# Nanobody variants against a Cloacibacterium RelE/ParE family toxin

The target was a type II toxin-antitoxin system RelE/ParE family toxin from Cloacibacterium.

Target sequence: MKIQLSSIAKNDILLYARKYKSDDSSLGQKFLEEIKLKAIQISENPEQSEIIYENIRIIALDSFPINLHYTFEKETETIFITAVFKKNIAPK

Starting nanobody, numbered sequentially along the chain: DVQLVESGGGLVQPGGSLRLSCAASGRTSSIEEMGWFRQAPGKEREFIGAILVEIGAPYYALSEKGRFTISRDNSKNTLYLQMNSLRPEDTAVYYCAAIEDFNLLNNGFDYWGQGTLVTVSS

Here is the predicted structure of the unmutated complex.
């Protein structure tokens, strides 16, 4: 199982990690740990989340108001994390 | 290229502390993430934790119980692993690793040190 980040998702992760670290250094650490945990969870069962829109699937972090948006290409066994968004700014 | 050299390993009594260092040299400006792994005799290599260089925020494996702390000195391009309350089961070869393009999985690290042995024994 292969996982890739879009440049947008990578920049989103860095932006939120920096923001949470500035609020409290332990929050930056916890955010990165949860992002990594969710990426592993997706790689273990990529079809666990239902398709929401145009082959996009969403999984939420547990301790942060953050969603990971991803696609899964079954033929190539590839997960592509396309974006990382705050829940209150829900892109469609 | 990037070279990584670990140091600080050795023999320590149970309950003791040890600080490992990893000096990075060469084309270090391209590195996005650095981390620590270990391999105990007869076991597979185990992820301990890593740090995103740009942010300076460490994160750890889920199995990590808070006895280890990762930090980095940007001015010296040196990664540290502070190990406290050491136990015999922490005996392993400890490896420093670096990656140019982080990816959320603990695979695909491009550069590896040769390792430093830590032995916890009375």
């Amino acid at each position: 199982m292969k996982i890739q980040l879009s440049s947008i998702a990578k920049n989103d992760i860095l932006l939120y990690a920096r923001k949470y670290k500035s609020d409290d250094s332990s929050l930056g650490q916890k955010f990165l740990e949860e992002i990594k945990l969710k990426a592993i969870q997706i790689s273990e069962n990529p079809e666990q989340s239902e398709i929401i829109y145009e082959n996009i699937r969403i999984i939420a972090l547990d301790s942060f108001p953050i969603n990971l948006h991803y696609t899964f290409e079954k033929e190539t066994e590839t997960i592509f994390i396309t974006a990382v968004f705050k829940k209150n700014i829900a892109p469609k | 290229d990037v070279q990584l050299v670990e140091s600080g390993g050795g023999l320590v009594q149970p309950g003791g502390s040890l600080r490992l260092s990893c000096a990075a040299s060469g084309r270090t400006s391209s590195i996005e993430e650095m981390g620590w792994f270990r391999q105990a005799p007869g076991k597979e290599r185990e992820f301990i934790g890593a740090i995103l260089v740009e942010i300076g925020a460490p994160y750890y494996a889920l199995s990590e119980k808070g006895r280890f702390t990762i930090s980095r000195d940007n001015s010296k391009n040196t990664l540290y692993l502070q190990m406290n309350s050491l136990r015999p089961e922490d005996t392993a070869v400890y490896y420093c690793a670096a990656i140019e393009d982080f990816n959320l999985l603990n695979n695909g690290f491009d550069y590896w040190g040769q390792g430093t042995l830590v032995t916890v024994s009375s």

All structures and effects on binding described here were computed predictions, and none was measured.

## Step 1: G56S

Gly56, in the binder's CDR2, only grazed target Lys21. Changing it to serine improved predicted binding, and the variant became the parent. Ser56 was just as marginal, while binder Tyr59 and Leu104 lost contacts with target Lys36, so the contacts did not explain the gain.

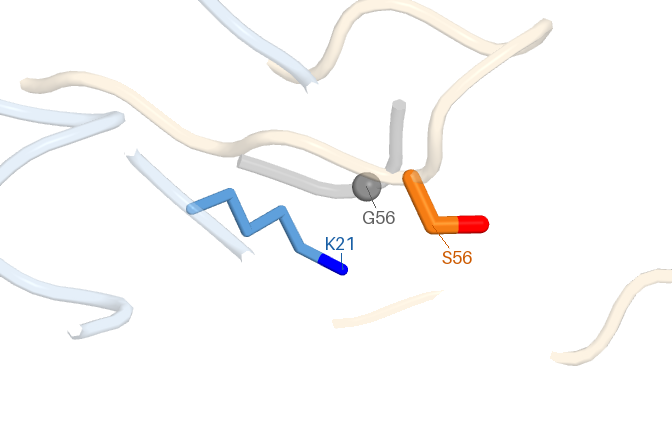
G56S beside target Lys21, with the old side chain in gray, the new one in orange and the target in blue. Throughout, dashed lines are the polar contacts of just the one model drawn; the text goes by what most predictions agree on, which may be fewer bonds.

## Step 2: S56Y

Ser56, at the edge of target Lys21, was changed to tyrosine. The variant was a far poorer predicted binder and could not be placed reliably on the target. A large ring may not have fitted at this point in the loop.

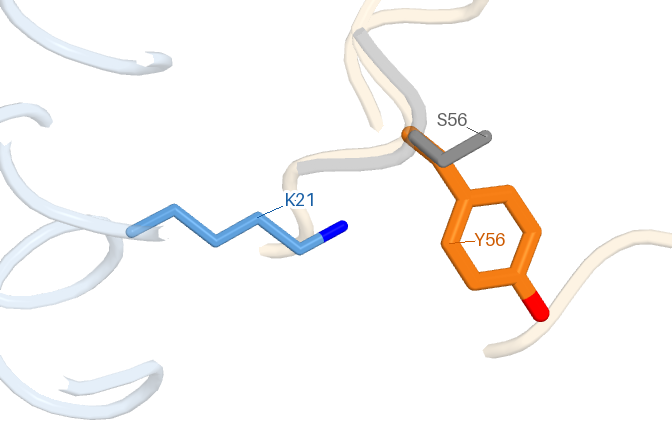
S56Y next to target Lys21.

## Step 3: N106E

Glutamate replaced CDR3 Asn106, which lay against target Lys36 and hydrogen-bonded to it. Predicted binding was essentially unchanged, and the parent was kept. Glu106 formed a salt bridge with that lysine, and binder Tyr59 regained contact with it. The cost of stripping water from the charges may have offset their attraction.

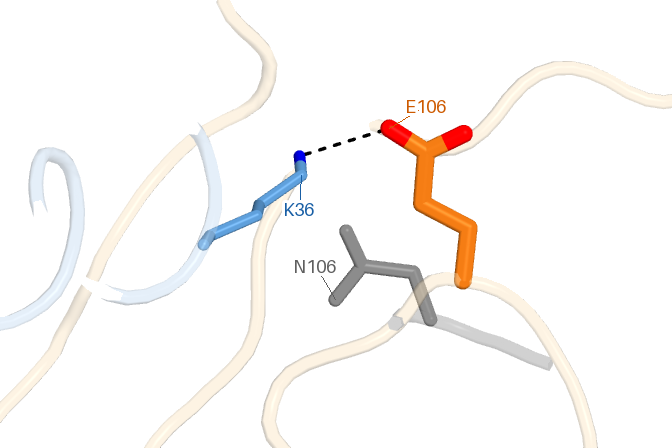
N106E with target Lys36.

## Step 4: I55F/L104I

CDR2 Ile55 rested against target Leu14, Ala17 and Arg18 and made a backbone hydrogen bond to Lys21; CDR3 Leu104 touched target Ile13 and Ile35. With phenylalanine and isoleucine in their places, predicted binding was greatly reduced. No dependable complex emerged. Both changes kept hydrophobic character, which suggested a problem of shape at one or both sites.

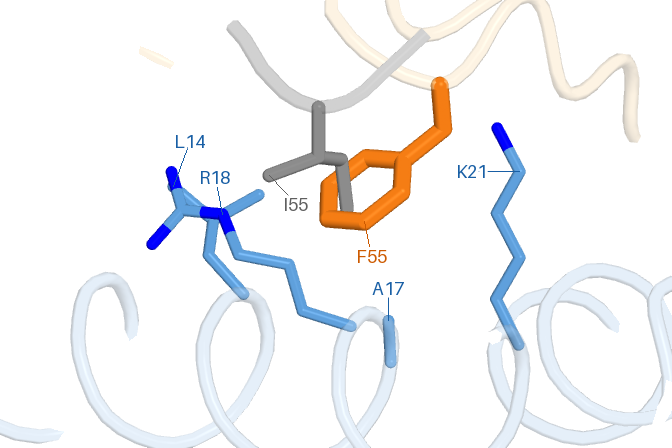
I55F among target Leu14, Ala17, Arg18 and Lys21.

## Step 5: L52G/S56R

In CDR2, glycine replaced Leu52, which contacted target Leu14 and Leu32, and arginine replaced Ser56, near target Lys21. The pair was predicted to bind much worse, with no well-defined binding mode. Glycine removed a hydrophobic side chain and arginine brought positive charge near a lysine; either could have been responsible.

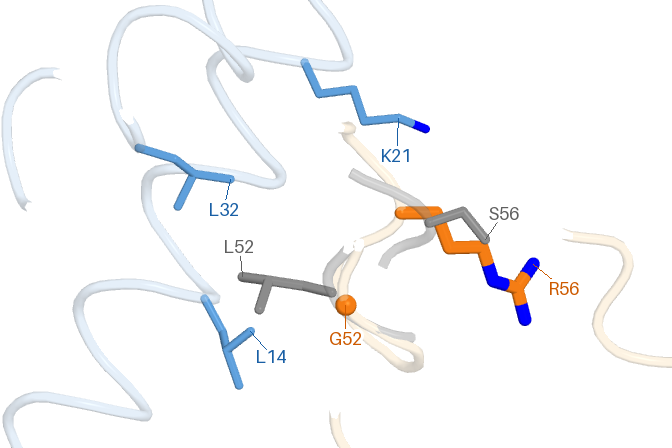
L52G/S56R laid onto the parent's pose, with target Leu14, Lys21 and Leu32.

## Step 6: L52M/L105I

Binder Leu52, against target Leu14 and Leu32, became methionine, while CDR3 Leu105, against target Ile3, became isoleucine. Predicted binding fell sharply, and the nanobody's placement was uncertain. As both changes were conservative, leucine's particular shape probably mattered at one position at least.

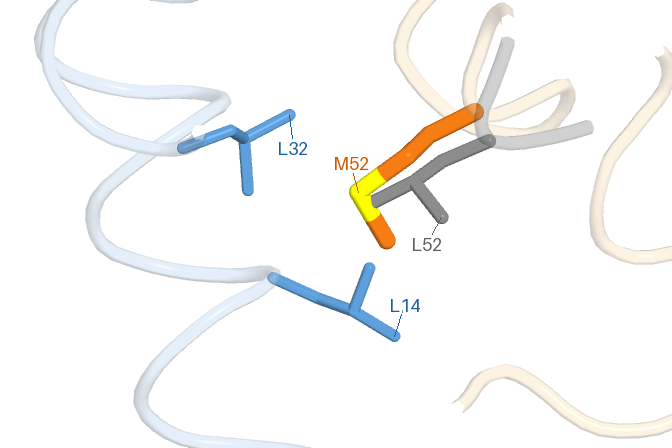
L52M with target Leu14 and Leu32.

## Step 7: A57E/L105V

CDR2 Ala57, in faint contact with target Lys21 and Leu32, was changed to glutamate, and Leu105, on target Ile3, to valine. The result was a poorer predicted binder.

Glu57 nevertheless packed against target Lys21, Gly28, Gln29 and Leu32, with a salt bridge to Lys21 and a hydrogen bond to the Gln29 backbone. Val105 still reached target Ile3, but binder Asn106 lost its hydrogen bond to target Lys36. Partly burying a charge, or shortening residue 105, may have cost more than the added contacts returned.

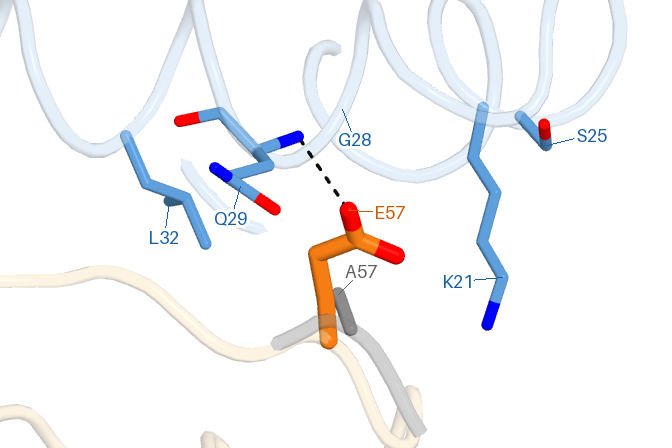
A57E with target Lys21, Ser25, Gly28, Gln29 and Leu32.

## Step 8: A57F/L104W

Aromatic residues replaced binder Ala57, which brushed target Lys21 and Leu32, and Leu104, which sat against target Ile13 and Ile35. This variant was predicted to bind far worse and had no reliable docked position. One or both rings were probably too large for the space beside the target's helices.

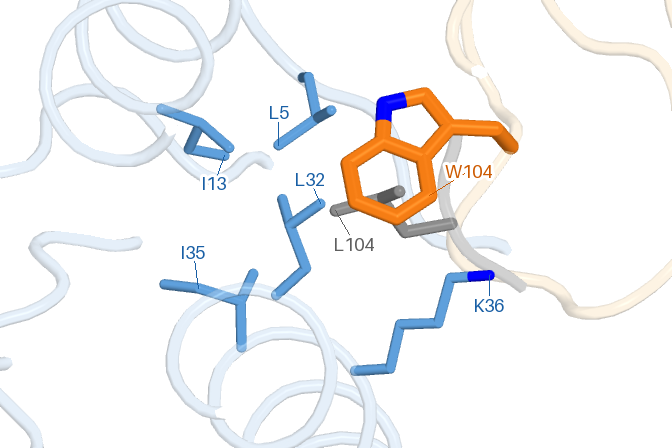
L104W among target Leu5, Ile13, Leu32, Ile35 and Lys36.

## Step 9: I55Q

Binder Ile55, whose side chain met target Leu14, Ala17 and Arg18, was changed to glutamine. This alone greatly reduced predicted binding and left the complex poorly defined. A polar amide likely suited neither the leucine and alanine nor the hydrocarbon stem of the arginine.

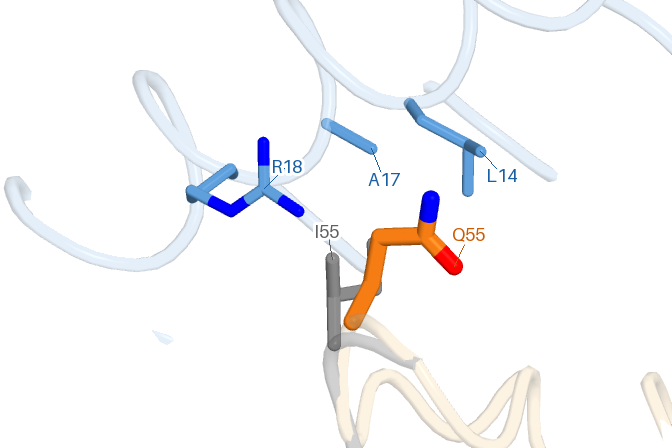
I55Q laid onto the parent's pose, with target Leu14, Ala17 and Arg18.

## Step 10: I55V/A57V

Valine replaced both Ile55, on target Leu14, Ala17 and Arg18, and Ala57, which scarcely reached target Lys21 and Leu32. The variant was a better predicted binder and became the parent, retaining G56S.

Val55 gave up target Ala17 but kept Leu14, Arg18 and the backbone hydrogen bond to Lys21. Val57 now packed against target Lys21, Gly28 and Leu32. Filling that space with a small, uncharged side chain was a plausible source of the gain, although neither change was tested alone.

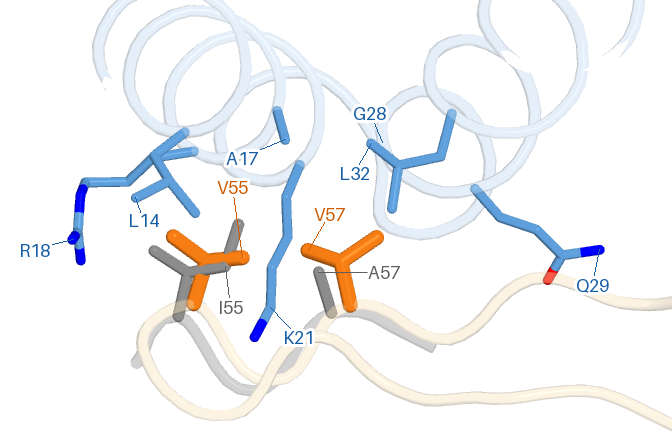
I55V/A57V with target Leu14, Ala17, Arg18, Lys21, Gly28, Gln29 and Leu32.

## Step 11: V57T/N103L

Threonine replaced Val57, which lay on target Lys21, Gly28 and Leu32, and leucine replaced CDR3 Asn103, which only skimmed target Leu5. Predicted binding was much reduced, and no trustworthy pose was obtained. Threonine may have put a hydroxyl into a nonpolar contact, or the loss of Asn103 may have altered the shape of CDR3.

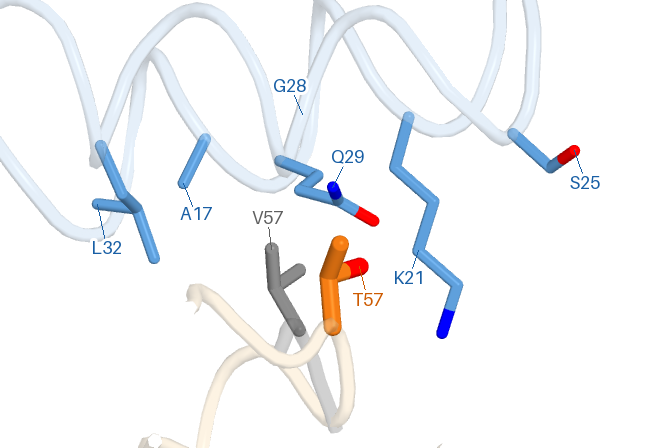
V57T laid onto the parent's pose, near target Lys21, Gly28 and Leu32.

## Step 12: Y59I

CDR2 Tyr59, which rested on target Leu32 and Glu33, became isoleucine. The variant was predicted to bind worse. Ile59 kept both contacts and added target Lys36, which also gained a salt bridge from the binder's own Glu33 and a backbone hydrogen bond from binder Asn103. Binder Val57 reached target Gln29 as well. These additions did not explain the decline; perhaps the broad ring covered the helix better.

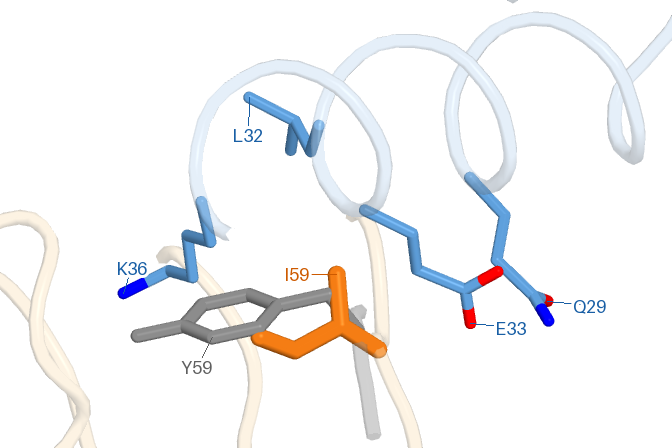
Y59I with target Gln29, Leu32, Glu33 and Lys36.

## Step 13: E32Y/P58K

CDR1 Glu32, salt-bridged to target Lys10, was changed to tyrosine, and CDR2 Pro58, lightly touching target Gln29 and Leu32, to lysine. Together they gave a far poorer predicted binder.

Tyr32 packed against target Lys10 and Leu14 and hydrogen-bonded to the Lys10 backbone, while Lys58 only grazed target Gln29. Some packing was gained elsewhere, but binder Tyr59 and Tyr60 lost their contacts with target Glu33, and binder Phe102 left target Lys10. Losing the salt bridge, or proline's restraint on CDR2, could have accounted for the drop.

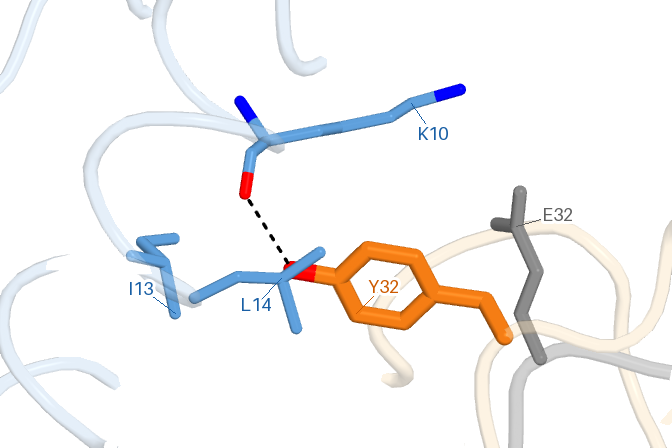
E32Y with target Lys10, Ile13 and Leu14.

## Step 14: D101Q

CDR3 Asp101, the other salt-bridge partner of target Lys10, was replaced by glutamine. Predicted binding stayed about the same, and the change was not carried forward. Gln101 hydrogen-bonded to the lysine, suggesting that a neutral polar partner sufficed here while binder Glu32 still supplied a charge.

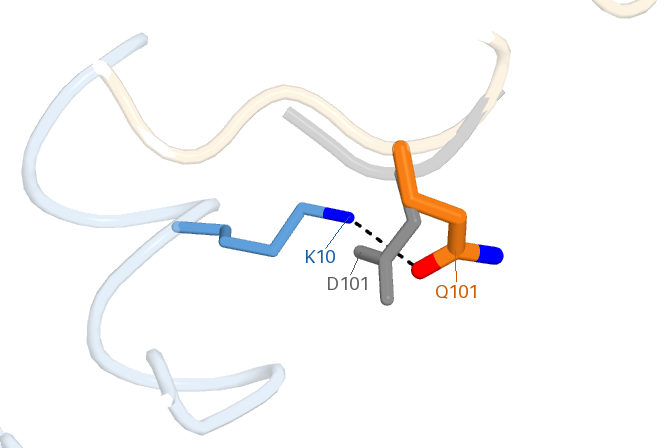
D101Q beside target Lys10.

## Step 15: F102V

CDR3 Phe102, which spanned target Leu5, Lys10 and Leu14, became valine. A large reduction in predicted binding followed, and the nanobody had no clear position on the target. Valine was probably too short to cover the strand and helix residues that the ring had reached.

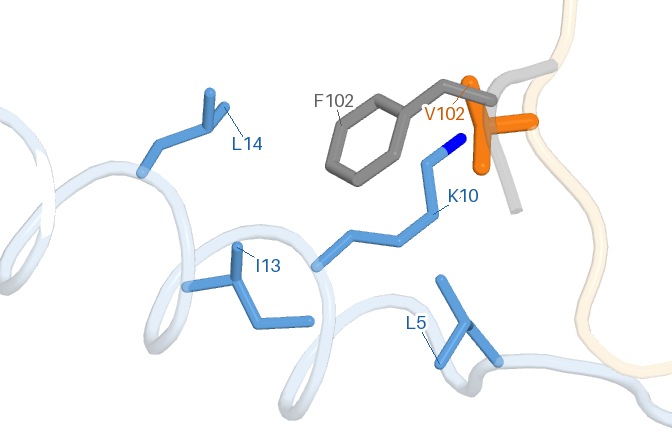
F102V laid onto the parent's pose, with target Leu5, Lys10, Ile13 and Leu14.

## Step 16: V55D/Y59M

Aspartate replaced Val55, on target Leu14 and Arg18, and methionine replaced Tyr59, on target Leu32 and Glu33. The variant was predicted to bind much worse, without a convincing complex. Either change could have contributed, since a polar residue at 55 and removal of the ring at 59 had each been unfavorable in steps 9 and 12.

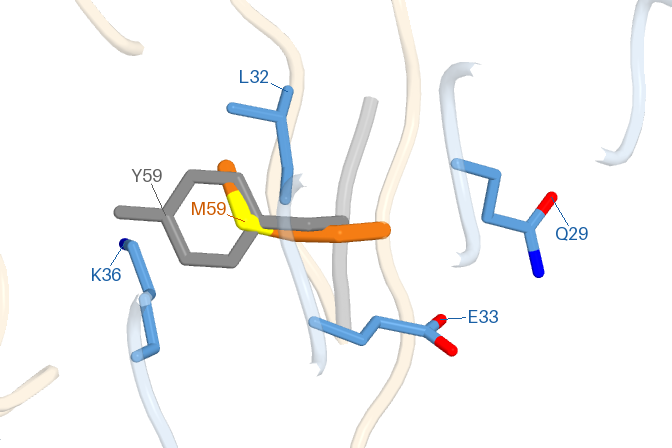
Y59M with target Gln29, Leu32, Glu33 and Lys36.

## Step 17: E54K/V55K

Lysines replaced CDR2 Glu54, which formed a salt bridge with target Arg18, and Val55, which touched target Leu14 and Arg18. Predicted binding dropped steeply, and the binding mode was unresolved. Repulsion from the arginine and loss of a compact nonpolar contact were both likely causes.

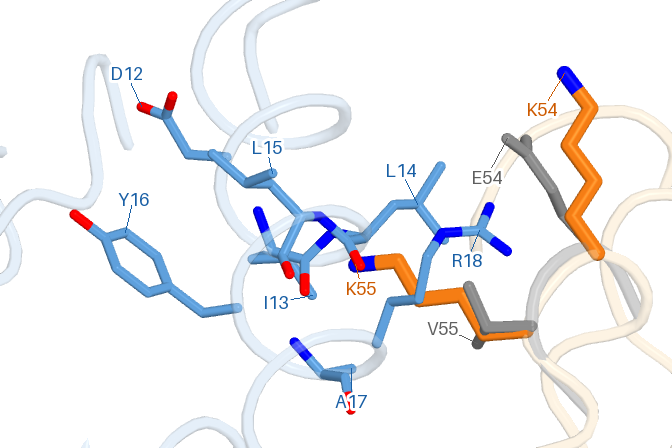
E54K/V55K laid onto the parent's pose, along target Asp12 to Arg18.

## Step 18: L52F/D101S

Binder Leu52, which in this parent contacted target Leu32, became phenylalanine, and Asp101, paired with target Lys10, became serine. This was a much poorer predicted binder that could not be docked with confidence. The tolerance of D101Q pointed toward crowding at 52, although serine might also have been too short to reach the lysine.

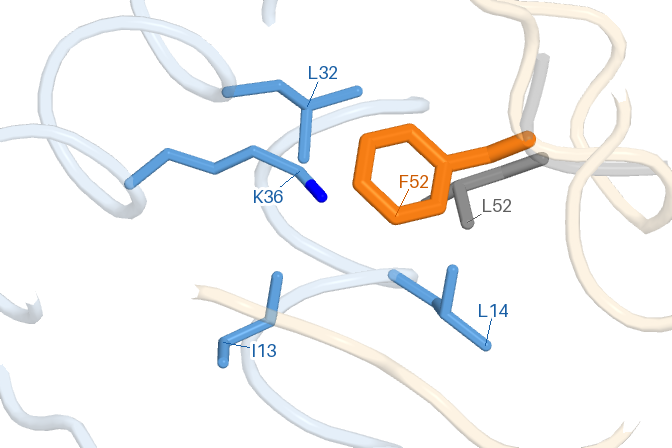
L52F among target Ile13, Leu14, Leu32 and Lys36.

## Step 19: I99R/G108D

CDR3 Ile99 and Gly108, neither in consistent contact with the target, were changed to arginine and aspartate. Predicted binding improved, and both changes were kept.

The new residues made no lasting target contacts either. Binder Leu105 gained packing against target Leu5 and Ala39, while binder Asn106 lost its hydrogen bond to target Lys36. The effect was presumably indirect, perhaps with the opposite charges steadying CDR3 so that Leu105 sat more snugly.

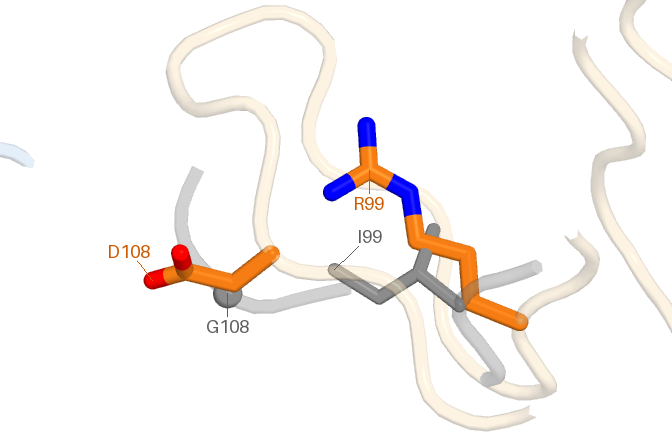
I99R/G108D, with no target residue near enough to be drawn.

## Final design

The best design in the series was I55V/G56S/A57V/I99R/G108D, from step 19. It was predicted to bind far better than the starting nanobody, and its interface was modelled with confidence.

Final sequence: DVQLVESGGGLVQPGGSLRLSCAASGRTSSIEEMGWFRQAPGKEREFIGAILVEVSVPYYALSEKGRFTISRDNSKNTLYLQMNSLRPEDTAVYYCAAREDFNLLNNDFDYWGQGTLVTVSS

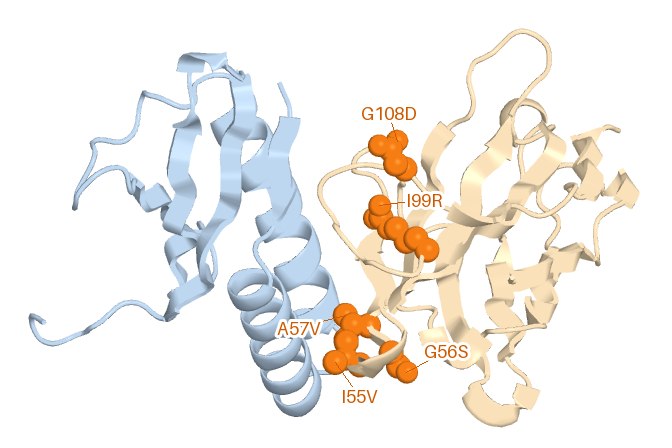
The final complex, with the target in pale blue, the binder in pale orange and side chains that differ from the start as orange spheres.

## What the predictions favored

The predictions favored closely fitted hydrophobic side chains. In CDR3, these were an aromatic Phe102 on target Lys10 and Leu14, Leu104 on target Ile13 and Ile35, and Leu105 on target Ile3, Leu5 and Ala39. In CDR2, Leu52 and the Tyr59 ring met target Leu32, with compact valines at 55 (on target Leu14 and Arg18) and 57 (on target Lys21, Gly28 and Leu32) and a small serine between them. Framework Tyr60 and Leu62 extended the interface along the target helix from Gln29 to Ile40. Preferences at binder positions 52, 57, 104 and 105 rested only on paired changes.

Around this core, binder Glu32 and Asp101 paired with target Lys10, and binder Glu54 with target Arg18. Glutamine served about as well at 101, and a new salt bridge at 106 brought no clear benefit. Away from the interface, binder Arg99 and Asp108 were favored together.

The predictions argued against a polar residue at 55, a bulky ring at 56 and loss of the ring at 59 or 102. Paired changes that put aromatics at 52, 55, 57 or 104, or removed the acid at 32 or 54, also fared poorly. Extra contacts alone were no assurance of better predicted binding.